Engineer: The target is a DUF1810 domain-containing protein from Bacteroidota, and the site is a mostly helical surface with adjoining loops. The binder is a nanobody, numbered sequentially along its chain.

Target: MVKATALTEIKSGRKRSHWMWYVFPQIAGLGCSDMAKGYAIADLAEATDYLAHPVPGKRIKEITAALLGLDSHNAPQVMDNPDDLKLRPSMTLFALVEGAGSVLEAVLKKYFDGHKDQATIQLIR

Starting nanobody: QVQLQESGGGLVQPGGSLRLSCAASGSVSSENPMGWYRQAPGKQREQVATIKFLGSTNYADSVKGRFTISRDNAKNTVYLQMNSLKPEDTAVYYCNAQVAYDDEPPYDSWGQGTQVTVSS

Computed backbone of the complex, before any changes:
Amino acid sequence: MVKATALTEIKSGRKRSHWMWYVFPQIAGLGCSDMAKGYAIADLAEATDYLAHPVPGKRIKEITAALLGLDSHNAPQVMDNPDDLKLRPSMTLFALVEGAGSVLEAVLKKYFDGHKDQATIQLIR
Amino acid sequence: QVQLQESGGGLVQPGGSLRLSCAASGSVSSENPMGWYRQAPGKQREQVATIKFLGSTNYADSVKGRFTISRDNAKNTVYLQMNSLKPEDTAVYYCNAQVAYDDEPPYDSWGQGTQVTVSS
């Protein structure tokens, strides 16, 4: 059963709960905590499998699409600190997956002026 | 509520093998990273092996090539196959799950541990 908490909160304009870890994972090597390491995506092949998966892949795409529907362009306002700092790395990672679609790039453009997270790009190479 | 139950520990001679099992119940799913940690008397708990949702693994250098972590998602169970055991592998082995699916702050869940003793 897919939890609706993350989608509901983003549609209302603000993240309030602790779902960032499993909705927007980052490339391995960025986070220092045990939790960040445990939820990290190892490489682009794993990112591809993540997006293709019927549960987490559908979930990240739905919530990303909801982020595009918000009036706000302010990631700290929507995601709160420090989770706003995790959105750009996550979107950068998944946008590099072939066939990922335009939604991920659109979030980068809307909230980050299209600037990708360079640390993520270097760790993928 | 998450509950982790380890089994498979015991006494074994150097060079022997053991297979640890950790059955997870409650709200743990295949999306939660799981792993094995160990603690010898007087030492800090250390990571032995971890396995992520999509199957990628990580091992402590001291066990690479000898230990293998695997996961049976249908049974919600994680295994640690330990081959070529050495006396320095003697420790209490703990199963871990990193729970982050509910409204609470994410937390580590731990089993009660299973003793592994490698002795002549």
């Amino acid at each position: 059963m897919v939890k609706a908490t993350a989608l509901t909160e983003i549609k209302s304009g603000r993240k309030r709960s602790h779902w960032m870890w499993y909705v927007f994972p980052q490339i391995a090597g960025l986070g220092c905590s045990d939790m960040a390491k445990g939820y990290a995506i190892a490489d682009l092949a794993e990112a591809t499998d993540y997006l293709a998966h019927p549960v987490p892949g559908k979930r990240i795409k739905e919530i990303t699409a909801a982020l595009l529907g918000l009036d706000s362009h302010n990631a700290p306002q929507v995601m709160d600190n420090p989770d706003d700092l995790k959105l750009r790395p996550s979107m950068t990672l998944f946008a590099l997956v072939e066939g990922a679609g335009s939604v991920l790039e659109a979030v980068l453009k809307k909230y980050f002026d299209g600037h990708k997270d360079q640390a993520t790009i270097q760790l993928i190479r | 509520q998450v509950q982790l139950q380890e089994s498979g520990g015991g006494l074994v001679q150097p060079g022997g093998s053991l297979r640890l099992s950790c059955a997870a119940s409650g709200s743990v799913s295949s999306e939660n990273p799981m792993g094995w940690y160990r603690q010898a008397p007087g030492k800090q708990r250390e990571q032995v092996a971890t396995i992520k949702f999509l199957g990628s693994t990580n091992y402590a250098d001291s066990v690479k090539g000898r230990f293998t972590i695997s996961r049976d998602n249908a049974k919600n169970t994680v295994y640690l196959q330990m081959n070529s055991l050495k006396p320095e592998d003697t420790a209490v082995y703990y199963c871990n799950a990193q729970v982050a699916y509910d409204d609470e702050p994410p937390y580590d869940s731990w089993g009660q541990g299973t003793q592994v003793t490698v002795s002549s």

Analyst: All structures and outcomes here are computed predictions, and none is confirmed by experiment. Each mutant is compared with the reference, the best design so far.

Engineer: What comes of K to R at position 52 and Y to T at 101?

Analyst: Predicted affinity increases greatly, and this becomes the reference. In CDR2, R52 hydrogen-bonds to the target's K37 backbone, whereas lysine reaches the A40 backbone. Position 101 in CDR3 stays peripheral, and the binder's framework Y37 gains a hydrogen bond to target D34. Neither replacement can be credited alone.

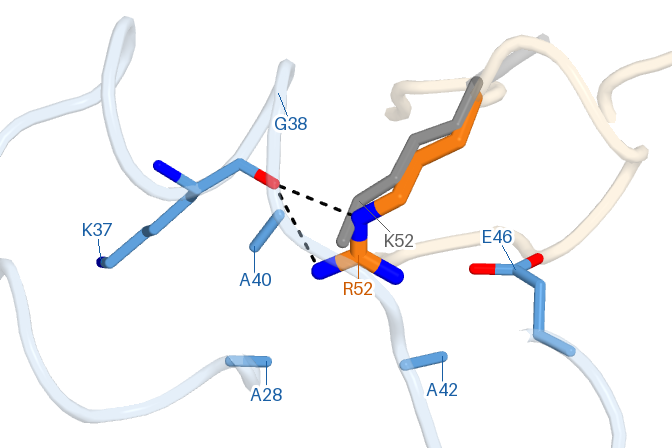
K to R at 52 near target K37, G38 and A40, with the old side chain gray, the new orange and target residues blue. Here and below, any dashes link polar atoms that lie close in one sampled model; only those that persist from model to model count as bonds in the text.

Engineer: And D to I at 102, E to R at 104 and D to Q at 108, all in CDR3?

Analyst: That mutant ranks lower. I102 keeps the backbone pairing with target H18 but trades hydrogen bonds to T5 and Y22 for packing against the target's N-terminus. Q108 gains a hydrogen bond to target D34, and R104 stays marginal.

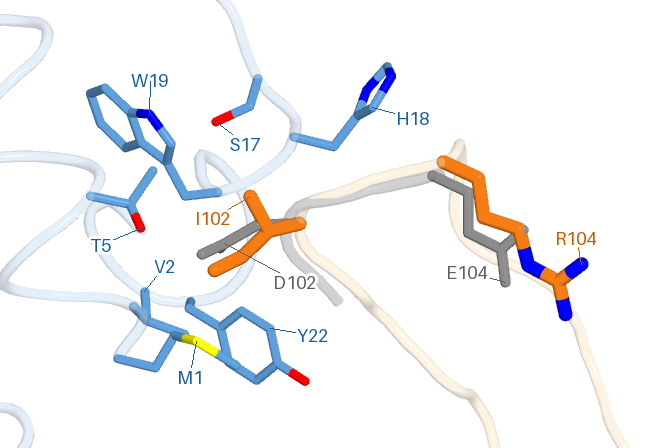
D to I at 102 and E to R at 104, near target T5, H18 and Y22.

Engineer: What about V to I at 99 with D to I at 102?

Analyst: It is predicted to bind much more weakly. Either residue at 99 only grazes target Y39. I102 again gives up hydrogen bonds to target T5 and Y22, and binder Y37 loses its bond to target D34, so uncompensated polar losses may be responsible.

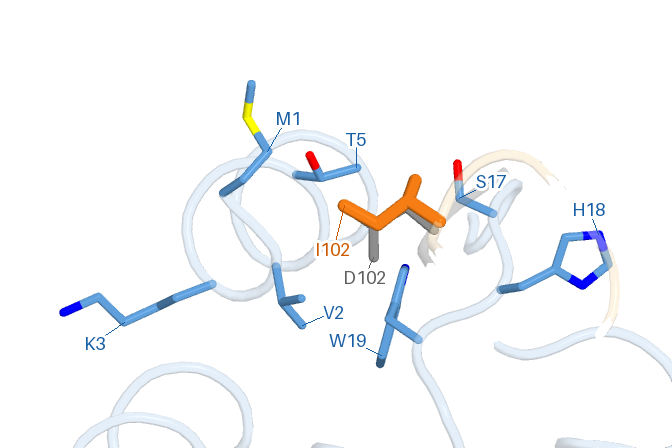
D to I at 102, near target V2, T5 and H18.

Engineer: Take E to M at 31, D to N at 102 and Y to Q at 107.

Analyst: This ranks far lower, with no reliable placement of the binder. The replacements remove CDR1's salt bridge to target R59 and alter a hydrogen-bonding partner of target T5 and Y22, but the cause remains uncertain.

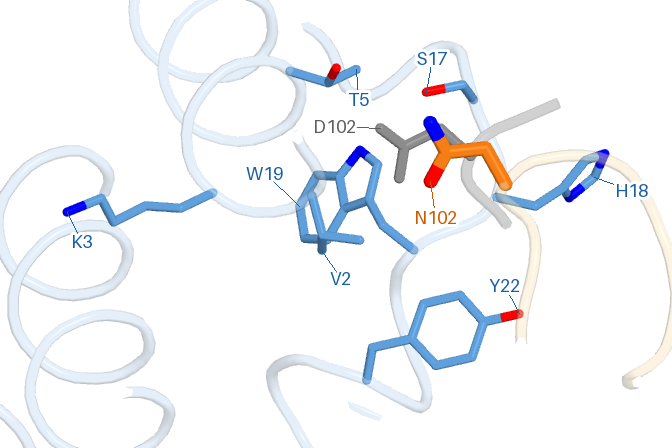
D to N at 102, with target T5, H18 and Y22.

Engineer: How do N to Y at 32, Q to M at 98 and E to R at 104 fare?

Analyst: They are predicted to stabilize the complex, and all join the reference. In CDR3, M98 loses glutamine's hydrogen bond to the target's D34 backbone but lies against D34, M35 and G38, where a flexible, nonpolar chain plausibly fits well. Y32 gives up asparagine's bond to target Y39, and R104 remains peripheral.

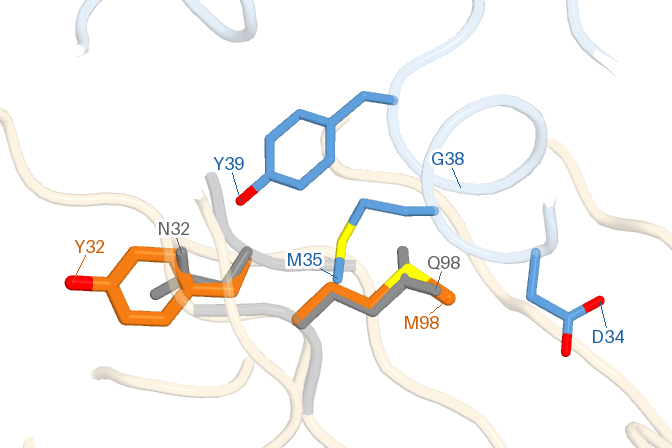
Q to M at 98 and N to Y at 32, near target D34, M35, G38 and Y39.

Engineer: And A to Y at 100, R to D at 104 and Y to V at 107?

Analyst: Predicted affinity decreases sharply. Y100 extends beyond alanine's partners, target Y22 and Y39, to H18, W19 and W21, but binder P106 loses its contact with W21. Positions 104 and 107 make little or no contact. The large ring may unsettle CDR3 even as it touches more of the target.

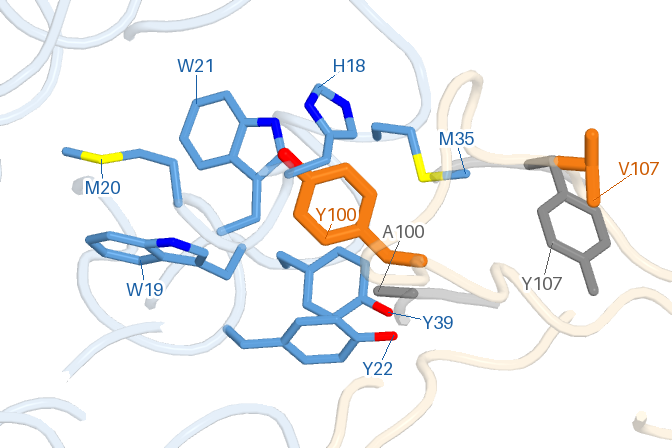
A to Y at 100 and Y to V at 107, near target W21, Y22 and M35.

Engineer: What about P to L at 33, R to K at 52 and F to I at 53?

Analyst: The mutant is predicted to bind far worse, and its position on the target is uncertain. In the reference, P33 rests on target G38 and Y39, and F53 on target H53 and P56. Losing proline's rigidity, the aromatic ring or arginine's hydrogen bond could each matter.

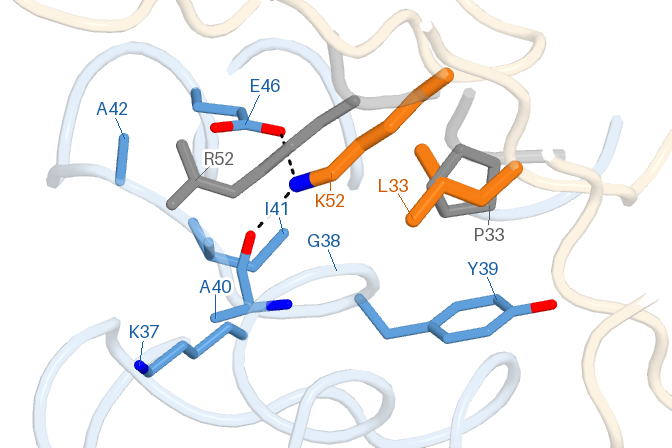
R to K at 52 and P to L at 33, with target K37, G38 and Y39.

Engineer: Consider A to V at 100 with D to Y at 108.

Analyst: It ranks far lower, without a dependable model of the complex. Branched valine may crowd target Y22 and Y39, where alanine fits, but the bulky tyrosine near target M35 could equally be responsible.

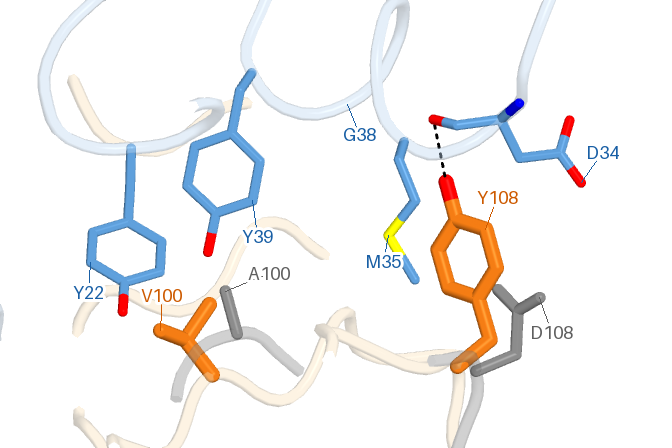
A to V at 100 and D to Y at 108, with target Y22, M35 and Y39.

Engineer: What follows from N to D at 58, D to I at 102 and D to Q at 108?

Analyst: This mutant is predicted to bind more tightly and becomes the reference. I102 loses the hydrogen bond to target T5 but nestles against T5, S17 and W19, while its backbone bonds to H18 and Y22. Q108 hydrogen-bonds to target D34, which aspartate might repel, and D58 has no consistent contact. The same residues at 102 and 108 rank lower in the earlier mutant lacking Y32, M98 and D58, so context seems to matter.

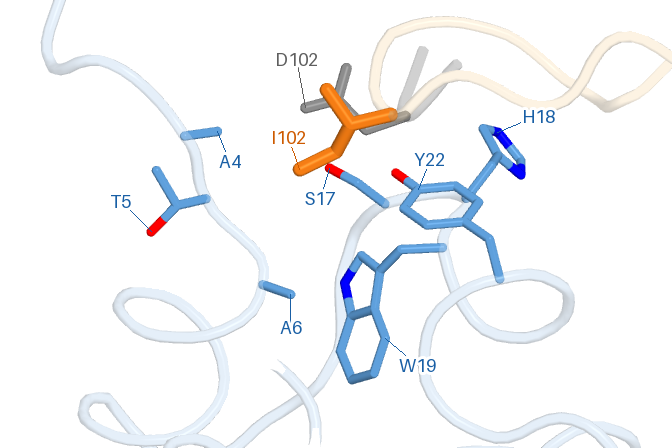
D to I at 102, near target T5, S17, W19 and Y22.

Engineer: And F to H at 53 with L to Q at 54, in CDR2?

Analyst: They are predicted to destabilize the complex greatly. The new histidine leaves target H53 and P56 for G38 and Y39, while Q54 keeps target E46 and Y50 but loses D49. This helical patch seems to prefer hydrophobic partners.

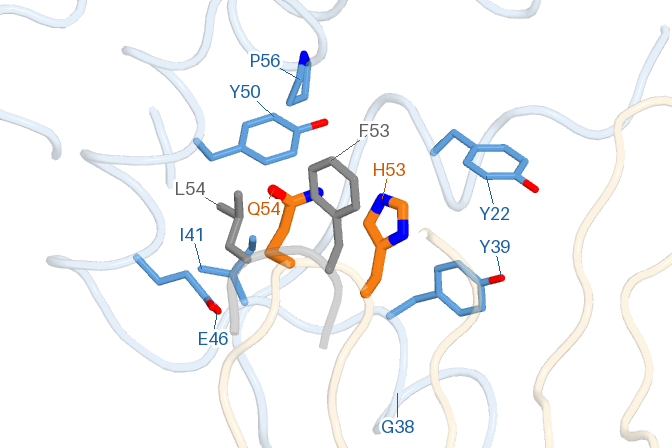
L to Q at 54 and F to H at 53, near target Y39, E46, Y50 and P56.

Engineer: How about T to Y at 50, R to K at 52 and P to I at 106?

Analyst: That ranks far lower. Y50 takes over the bond to the target's K37 backbone, K52 forms a salt bridge with target E46, and I106 adds target Y39. However, binder A100 loses its backbone bond to Y39, and I102 leaves target S17 and W19. Proline may help hold CDR3 in shape.

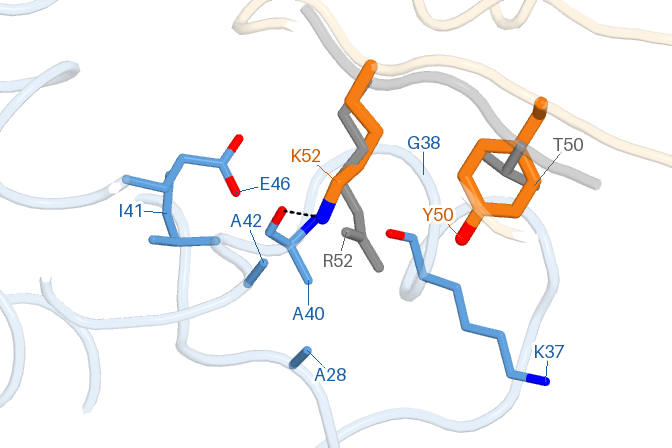
R to K at 52 and T to Y at 50, near target K37, A40 and E46.

Engineer: Take Y to G at 32 with R to Y at 52.

Analyst: Predicted affinity decreases steeply. Y52 keeps only target G38, losing A40 and the K37 backbone bond, and binder Y37 disengages from target D34. Position 32 stays marginal, although glycine could loosen CDR1.

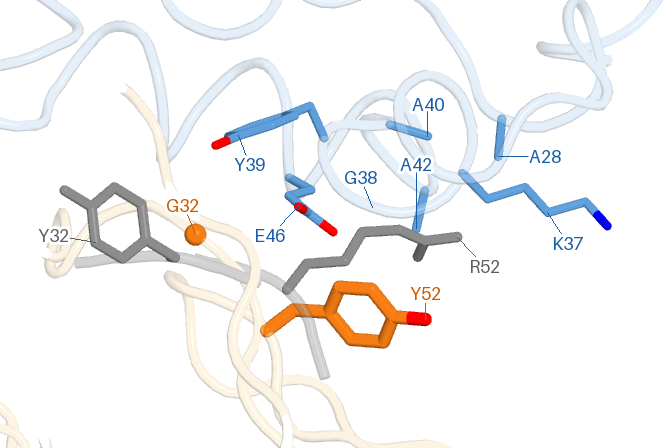
R to Y at 52 and Y to G at 32, near target K37, G38 and Y39.

Engineer: What do Y to F at 32 and S to A at 56 do?

Analyst: The mutant is predicted to bind much worse. Each replacement removes a hydroxyl. Position 32 hardly meets the target either way, but A56 cannot make serine's hydrogen bond to target E46. Binder R52 shifts from target K37 toward E46, and Q108 loses its bond to target D34, suggesting a wider polar rearrangement.

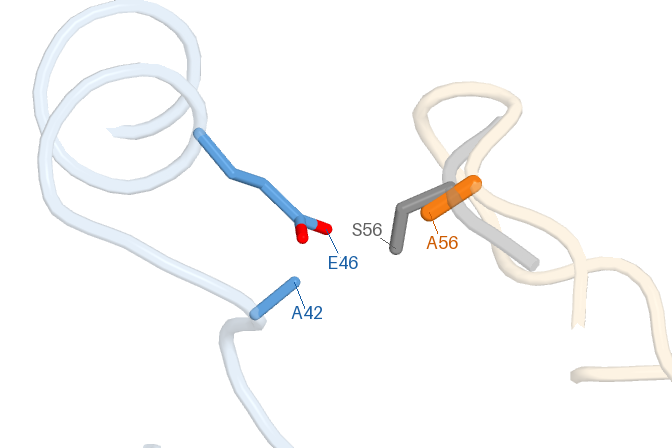
S to A at 56, near target A42 and E46.

Engineer: And R to K at 52 with A to P at 100?

Analyst: It ranks far lower. K52 bonds to the backbone of target A40 instead of K37. Proline has no amide hydrogen to donate, and position 100 loses both its backbone bond and its packing with target Y39. Binder I102 also slips off target S17 and W19.

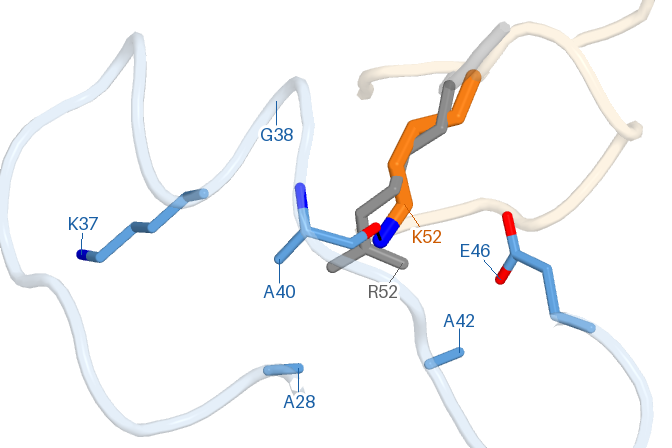
R to K at 52, near target K37, G38 and A40.

Engineer: What about G to R at 55 and M to W at 98?

Analyst: This is predicted to bind more weakly. R55, like glycine, only skims target E46. W98 gains packing on target D34 and Y39 but loses G38, and binder A100 loses its backbone bond to Y39, perhaps because the indole is too bulky.

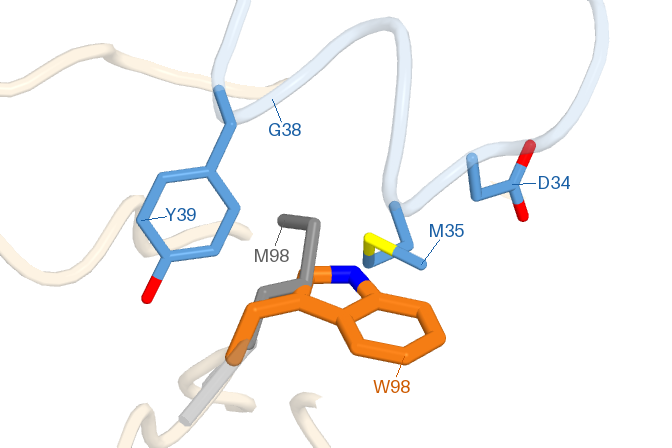
M to W at 98, near target D34, M35, G38 and Y39.

Engineer: Which design is best overall?

Analyst: The one carrying Y32, R52, D58, M98, T101, I102, R104 and Q108. It ranks far higher than the start, with a confidently predicted interface.

Final nanobody: QVQLQESGGGLVQPGGSLRLSCAASGSVSSEYPMGWYRQAPGKQREQVATIRFLGSTDYADSVKGRFTISRDNAKNTVYLQMNSLKPEDTAVYYCNAMVATIDRPPYQSWGQGTQVTVSS

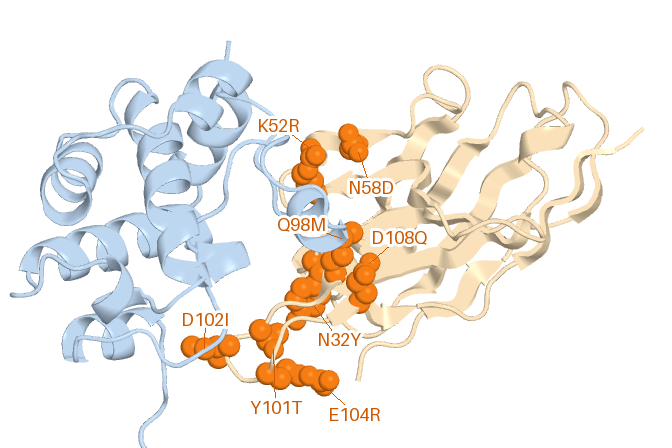
The final complex, with the target pale blue, the binder pale orange and side chains that differ from the start as orange spheres.

Engineer: So what does this target want from a binder?

Analyst: Since the replacements come in groups, individual preferences are inferences. In CDR2, the predictions favor arginine at 52 for the target's K37 backbone, hydrophobic F53 and L54 against the target's E46 to P56 stretch, and a hydroxyl at 56 for target E46. Around target G38 and Y39 they favor P33, flexible M98 and small A100, with binder Y37 and Q108 hydrogen-bonding to target D34. In this setting, I102, P105 and P106 suit the target surface around H18, W19 and W21.

The predictions disfavor bulk or proline at 100, tryptophan at 98, polar residues at 53 and 54, and lysine or tyrosine at 52. Added rings or salt bridges do not appear to make up for disturbing the existing hydrogen bonds and packing.